The target was the antitermination protein NusG from Slackia.

Target sequence: MRIYAIQVASGQEAKVEELIRRFIDESMIGEIFVPRFESMRRWKGEWHKRTERLTPGYLYVETSDAEKLALQLRRVPAFTKVLGNNEVFIPLNDEEVAWLNAFTGGDRRVIEMSEGIVEGSKVIVLRGPLKGHEAEIKRIDRHRRMAELEVSMLGRMKTIRLGLEIISKSPAKA

Starting minibinder sequence: RKKYELPITEKDKDIMKSTLREALKQSGNTEEARELASEQLDEMEKQPNLLEAVAEMRKILAQ

Structure prediction before any mutation:
């Protein structure tokens, strides 16, 4: 089975997922998910944990037959497009799947906040999914508790955002 | 096999209409987008349990 991206209207991912679960044969699909990440938002002076979509406008379906899936998606009362080129549907590659699996755990495919420190210009992740992936971090926004990464997704380099709280910042050591 | 033949709920119809409206809005409501929606509604009409919902969605498309 391979994972395919299905393009939907941004903001409708969860609704379309619900429709797919109702109208597609369960035998046609393995996992279906909308990956999200934990973020923090300050509202009226307080920090609130929330989740945001990792890739707005896309949901993902595991299937062994993308062409048959695309035909069955015509039963689904929502506007969907399985991503591909003019000739074939294109699944996520092994590297993209490995990245998603390493970062998302549990039933909901939600990437948890990471926790780290900064020494000079170096980021060290102490806990969370970004541990061991510091080289992929291109920018940190401490005020928003976010890290920006460049990753290969859907055959393109994309900037994605993940939660990262920097609990200590210090000058570089000798 | 059985779930997609069942009568759809009012919740299902609300989701269907919401996704149509949002897809048209995000496409800029172009003639091309409306033609694609119409083609998908034609496919949905092949399922008898969807006929009422399709009629409601065609009203949205006609606006």
């Amino acid at each position: 089975m391979r994972i395919y991206a299905i393009q939907v209207a941004s903001g409708q991912e969860a609704k379309v997922e619900e429709l797919i679960r109702r109208f597609i044969d369960e035998s046609m699909i393995g996992e279906i998910f909308v990956p999200r990440f934990e973020s923090m938002r300050r509202w009226k002076g307080e920090w609130h944990k929330r989740t945001e979509r990792l890739t707005p406008g896309y949901l993902y379906v595991e299937t062994s037959d993308a062409e048959k899936l695309a035909l069955q998606l015509r039963r689904v009362p929502a506007f969907t497009k399985v991503l591909g080129n003019n000739e074939v549907f294109i699944p996520l590659n092994d590297e993209e799947v490995a990245w998603l699996n390493a970062f998302t755990g549990g039933d909901r495919r939600v990437i948890e906040m990471s926790e780290g420190i900064v020494e000079g210009s170096k980021v060290i992740v102490l806990r969370g999914p970004l541990k061991g992936h510091e080289a992929e971090i291109k920018r940190i926004d401490r005020h928003r508790r976010m890290a920006e990464l460049e990753v290969s997704m859907l055959g393109r380099m994309k900037t994605i955002r993940l939660g990262l709280e920097i609990i200590s910042k210090s000058p570089a050591k000798a | 096999r059985k779930k997609y033949e069942l009568p759809i709920t009012e919740k299902d119809k609300d989701i269907m209409k919401s996704t149509l409206r949002e897809a048209l809005k995000q496409s800029g409501n172009t003639e091309e987008a409306r033609e694609l929606a119409s083609e998908q509604l034609d496919e949905m009409e092949k399922q008898p349990n969807l006929l009422e919902a399709v009629a409601e969605m065609r009203k949205i498309l006609a606006q």

All structures and binding outcomes described here were computed rather than measured.

With Thr19Gln/Leu50Ile installed, the first variant was predicted to bind less well than the starting design, which served as the initial reference. Binder Thr19, in helix 1, had rested against target Gln12, and binder Leu50, in helix 3, against target Phe23. The variant could not be placed reliably on the target, and the effects of the two mutations could not be separated.

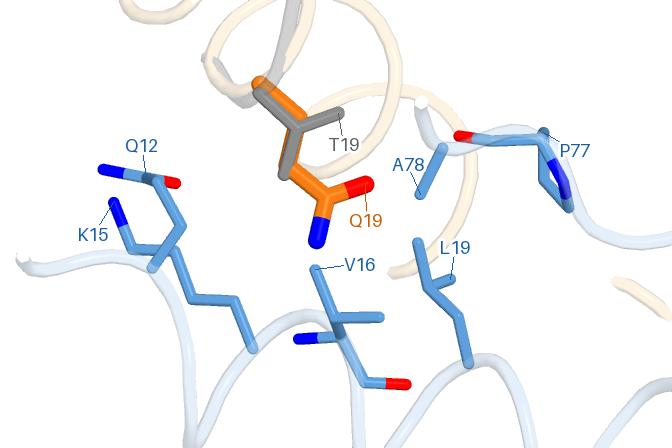
Thr19Gln is overlaid on the reference pose, with the old side chain in gray, the new one in orange, and target residues including Gln12, Lys15 and Val16 in blue. The close-ups each come from a single predicted structure, whose polar contacts are dashed; the text goes by what most predictions agree on, which may be fewer bonds.

Under Lys11Ala/Asp12Pro, predicted affinity went down. These helix 1 residues had formed salt bridges with target Glu18 and Arg22, respectively. No dependable complex emerged, plausibly because both charges were removed and because proline can disturb a helix.

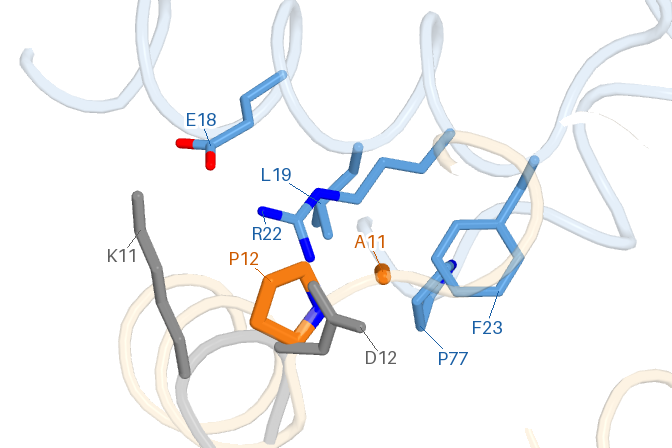
Lys11Ala/Asp12Pro is superimposed on the reference pose near target Glu18, Arg22 and Phe23.

Met16Gln underperformed the reference in the predictions. The helix 1 methionine had lain against target Pro77, whereas the variant's binding mode was uncertain. A polar amide was probably a poorer partner for the proline ring than a flexible, nonpolar side chain.

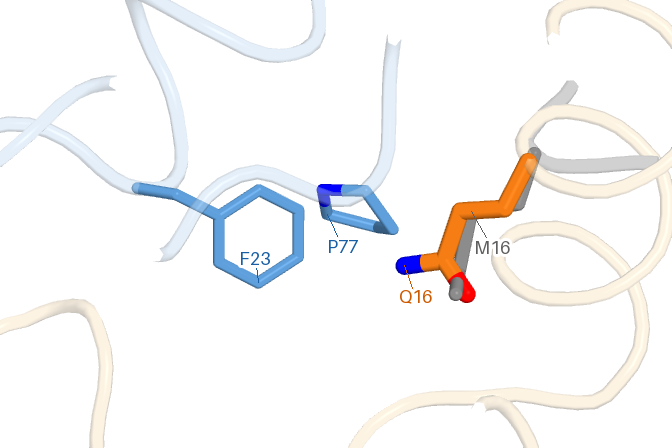
Met16Gln is shown with target Phe23 and Pro77.

With Gln26Val in place, the design was expected to be an inferior binder. The glutamine, in helix 1, had touched target Ala9 and Ser10 and hydrogen-bonded to the Ser10 backbone. Valine cannot make that side-chain bond and is less comfortable in a helix, but without a reliable complex the cause remained open.

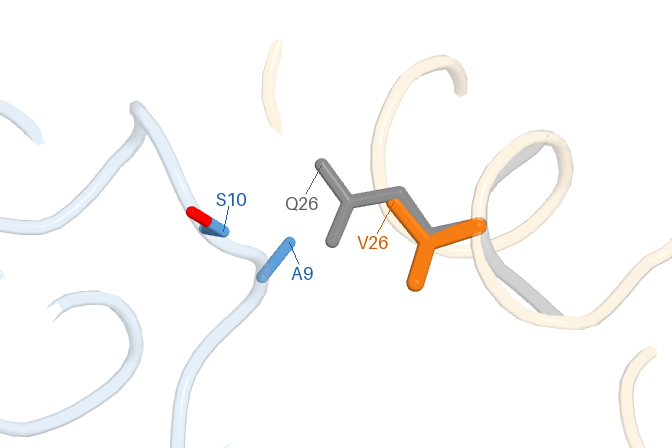
Gln26Val is laid onto the reference pose beside target Ala9 and Ser10.

Under Gln40Glu, computed affinity rose sharply. The glutamine, in helix 2, had hydrogen-bonded to the backbone of target Val76 and Ala78 while leaning on Phe79. Glutamate kept that packing and bonded instead to the backbone of target Phe79, suggesting that a charged acceptor suited the backbone NH groups of this loop. Elsewhere, binder Lys3 and Asp12 gained contact with target Phe23 as binder Tyr4 lost it. This variant became the reference.

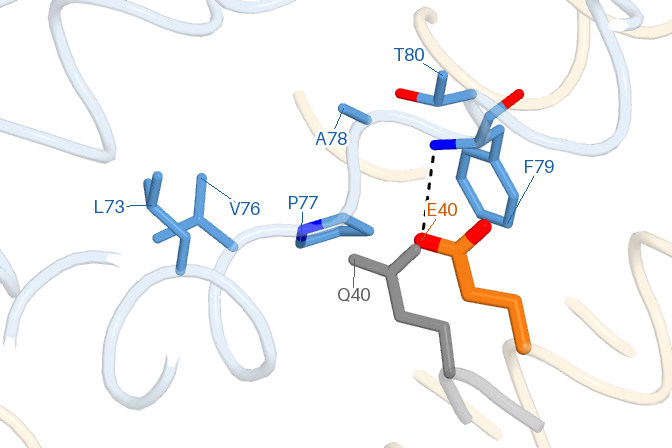
Gln40Glu is shown with target Val76, Pro77, Ala78 and Phe79.

The Arg1Ser/Asp12Trp pair fell far short of the reference in predicted binding. Binder Arg1, in the N-terminal loop, had made no persistent target contact, whereas Asp12 had paired with target Arg22 and touched Leu19 and Phe23. The variant had no well-defined placement. Exchanging a salt bridge for a bulky indole seemed the likelier cause, although neither mutation was tested alone.

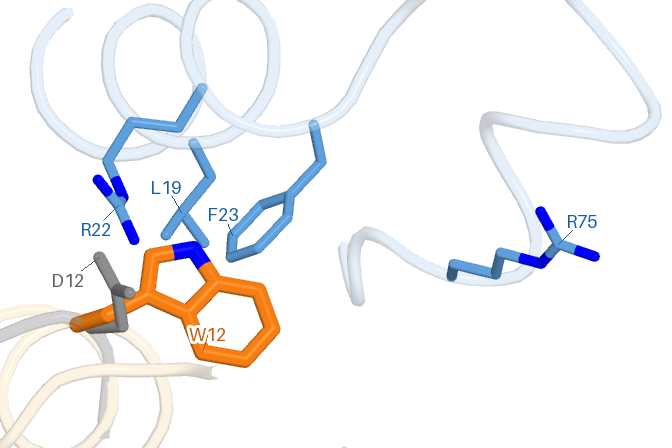
Asp12Trp is overlaid on the reference pose near target Leu19, Arg22 and Phe23.

With Ala33Tyr installed, the modelled binder was weaker. The helix 2 alanine had only grazed target Val82. Tyrosine packed against that valine, but binder Leu36 lost its own contact with it, so the ring may simply have displaced a better-fitting neighbour.

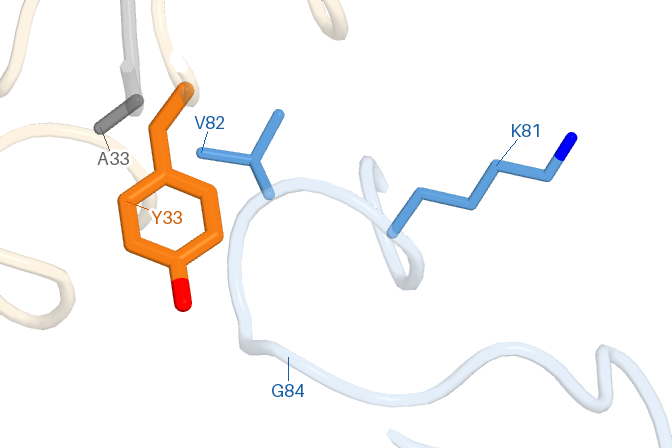
Ala33Tyr is shown beside target Lys81, Val82 and Gly84.

Under Glu22Asn, predicted affinity dropped steeply. The helix 1 glutamate had lain against target Gln12, and the variant yielded no trustworthy complex. That contact alone did not explain so large a loss, though the side chain's reach or negative charge may have mattered.

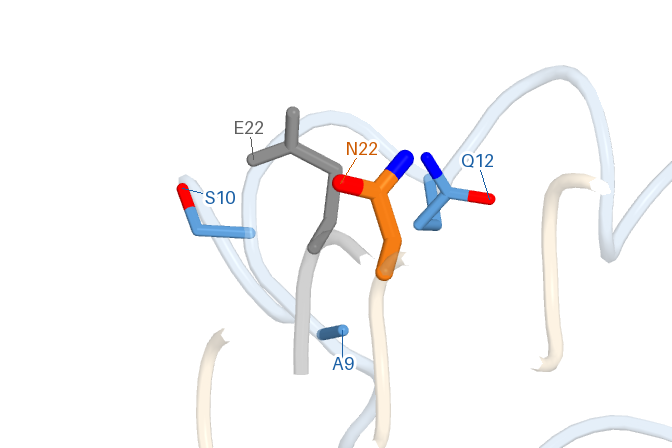
Glu22Asn is shown with target Ala9, Ser10 and Gln12.

Ser18Thr stood far below the reference in computed binding. The serine, in helix 1, had hydrogen-bonded to target Gln12 and Lys15. Although threonine retains a hydroxyl, the variant could not be positioned with confidence. Its extra methyl group may have crowded the site or turned the hydroxyl away from its partners.

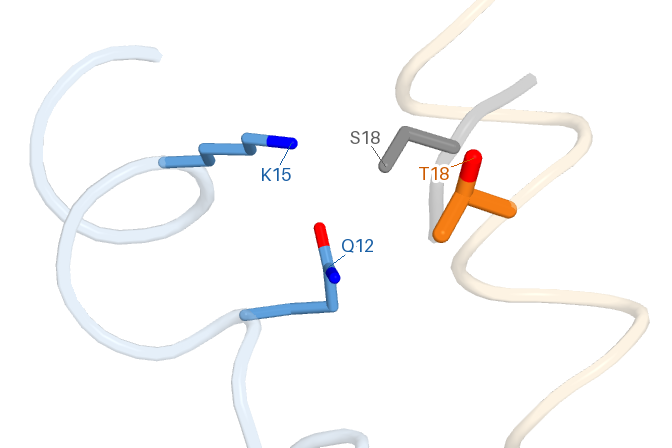
Ser18Thr is shown beside target Gln12 and Lys15.

With Tyr4Ser/Thr19Ile installed, the design was predicted to be a superior binder. In the binder's N-terminal loop, serine preserved the contact that tyrosine had made with target Arg75. Binder Thr19 had by now been hydrogen-bonded to target Gln12 and in contact with Ala78 and Phe79. Isoleucine gave up the bond, kept the packing and also reached target Lys15 and Val16. Better filling of a largely nonpolar site was a reasonable explanation, but the gain belonged to the pair, and both mutations were carried forward.

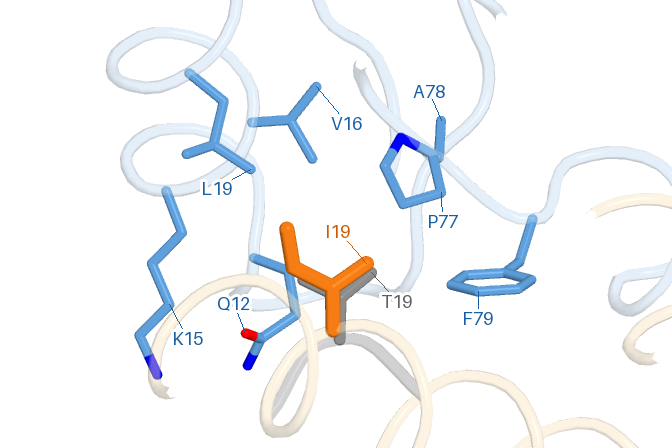
Thr19Ile is shown among target Gln12, Lys15, Val16, Ala78 and Phe79.

Under Leu20Met/Gln26Ala, modelled affinity held roughly steady. At binder position 20, in helix 1, methionine took over leucine's contact with target Phe79. Binder Ala26 lost the glutamine's interactions with target Ala9 and Ser10 and only brushed Leu83. Unless methionine compensated, those interactions were dispensable, which suggested that the earlier Gln26Val result owed more to valine's branched shape. The reference was retained.

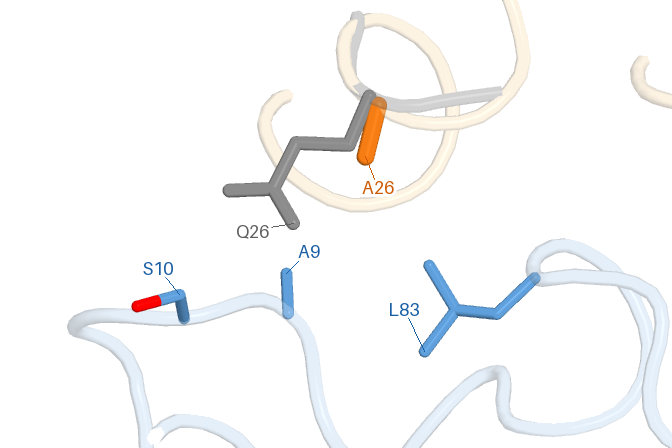
Gln26Ala is shown with target Ala9, Ser10 and Leu83.

Lys11Arg outperformed the reference in the predictions. Both residues formed a salt bridge from helix 1 to target Glu18, and the only other change was a lost contact between binder Ala23 and target Leu83. The contacts thus offered no clear explanation, although the guanidinium group may have met the carboxylate with better geometry. The variant became the new reference.

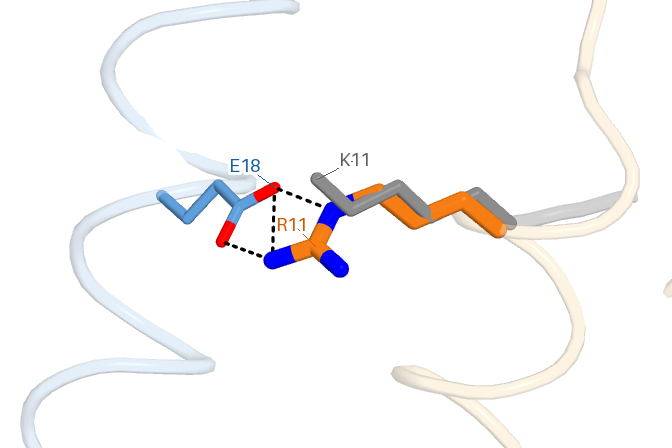
Lys11Arg is shown with target Glu18.

With Ala37Tyr in place, the binder was expected to be poorer. Both side chains contacted target Phe79 from helix 2, but with tyrosine, binder Ala23 and Ser27 parted from target Val82, and binder Leu6 from target Phe23. The larger ring probably shifted the binder, at a cost that new contacts from its Met16 and Met44 did not repay.

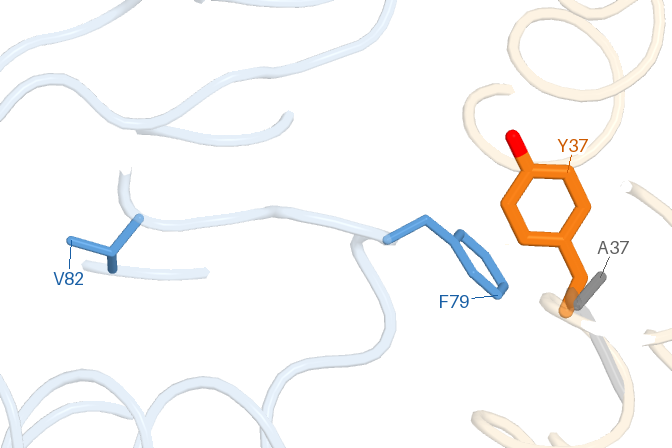
Ala37Tyr is shown beside target Phe79 and Val82.

Under Leu20Arg, computed affinity fell markedly. The binder's leucine had packed against target Phe79, and no reliable complex was obtained with arginine. Since methionine had been tolerated here alongside Gln26Ala, the likely difficulty was burying a charge in a nonpolar site.

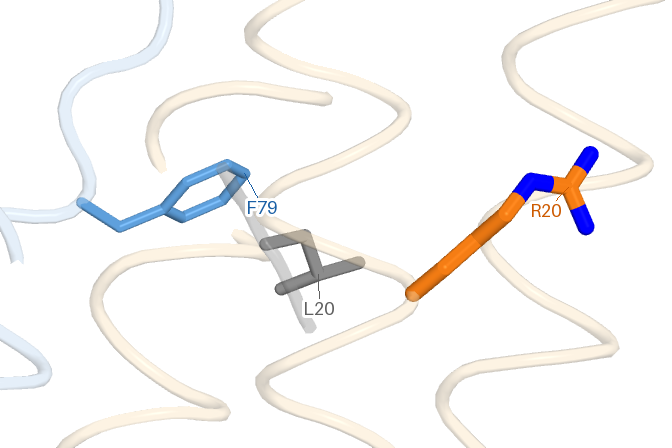
Leu20Arg is superimposed on the reference pose next to target Phe79.

The Glu40Asn/Leu41Ser pair trailed the reference by a wide predicted margin. Binder Glu40 had hydrogen-bonded to the backbone of target Ala78 and Phe79, and both helix 2 residues had packed against Phe79. The shorter asparagine only skimmed target Arg74 and Phe79, while serine made no lasting contact. Polar and nonpolar holds on the loop were lost together, so either could have contributed.

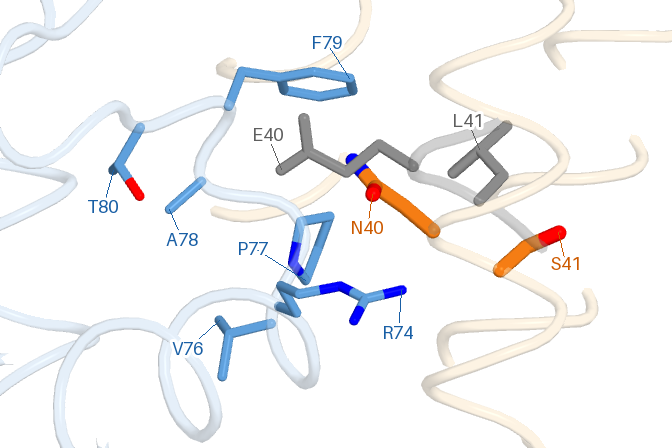
Glu40Asn/Leu41Ser is shown with target Arg74, Ala78 and Phe79.

With Arg11Lys/Ile19Leu installed, the design was modelled as an inferior binder. Lysine kept the salt bridge to target Glu18. Leucine still touched target Val16 and Phe79 but exchanged Lys15 and Ala78 for Gln12. Because the return to lysine undid an earlier gain, the decline could not be assigned to leucine's different shape.

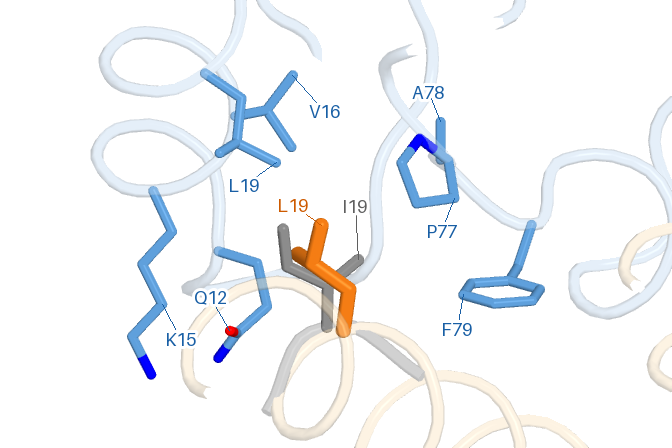
Ile19Leu is shown among target Gln12, Lys15, Val16, Ala78 and Phe79.

Under Leu6Met/Leu36Arg, expected affinity went down greatly. Binder Leu6, in the N-terminal loop, had rested on target Phe23, and binder Leu36, in helix 2, on target Val82. Methionine made only glancing contact with target Arg22, and the new arginine found no steady partner. Binder Glu40 also lost its bond to the backbone of target Ala78. Loosening two separate hydrophobic contacts may have caused the loss, though their shares were unresolved.

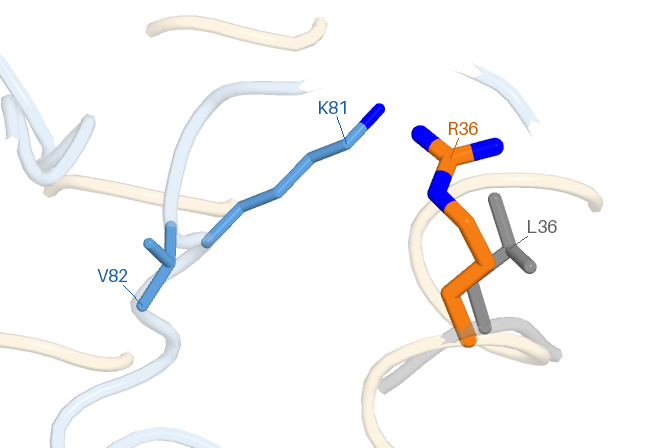
Leu36Arg is shown beside target Lys81 and Val82.

Glu22Lys greatly underperformed the reference in predicted binding. The binder's glutamate had contacted target Ala9 and Gln12, whereas the lysine variant had no dependable placement. Together with Glu22Asn, this suggested that length alone was insufficient and that negative charge mattered, even though no salt bridge was seen here.

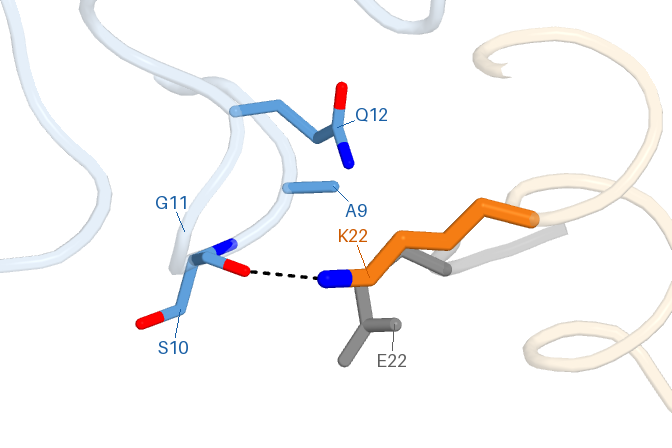
Glu22Lys is shown with target Ala9, Ser10, Gly11 and Gln12.

The best design overall carried Tyr4Ser/Lys11Arg/Thr19Ile/Gln40Glu. It was predicted to bind far better than the starting design, and its interface was modelled with confidence.

Final sequence: RKKSELPITERDKDIMKSILREALKQSGNTEEARELASEELDEMEKQPNLLEAVAEMRKILAQ

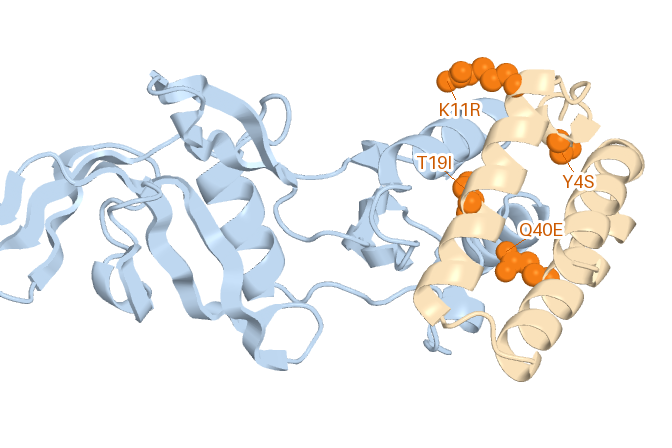
The final complex is shown with the target in pale blue, the binder in pale orange, and the side chains changed by Tyr4Ser/Lys11Arg/Thr19Ile/Gln40Glu as orange spheres.

Taken together, the predictions favored a binder that gripped the target's Pro77 to Phe79 loop with both polar and nonpolar groups. Glutamate at binder position 40, accepting hydrogen bonds from the loop backbone, gave the largest gain. Around it, the preferred binder residues were nonpolar: methionine at 16, isoleucine at 19, leucine or possibly methionine at 20, and leucine at 41, although the evidence for 19, 41 and Met20 came from paired mutations. On either side, binder Leu6 and Ile8 covered target Phe23, and binder Leu36 met target Val82.

Along helix 1, the predictions favored arginine at 11 opposite target Glu18, aspartate at 12 opposite target Arg22, a small serine at 18 bonded to target Gln12 and Lys15, and glutamate at 22. Binder positions 4 and 26 appeared more forgiving, accepting serine and alanine in paired variants. The changes to avoid were polar or charged residues at the hydrophobic contacts, bulky rings in place of the binder's Ala33 or Ala37, β-branched side chains at 18 or 26, and removal of its acidic groups at 22 and probably at 12 and 40.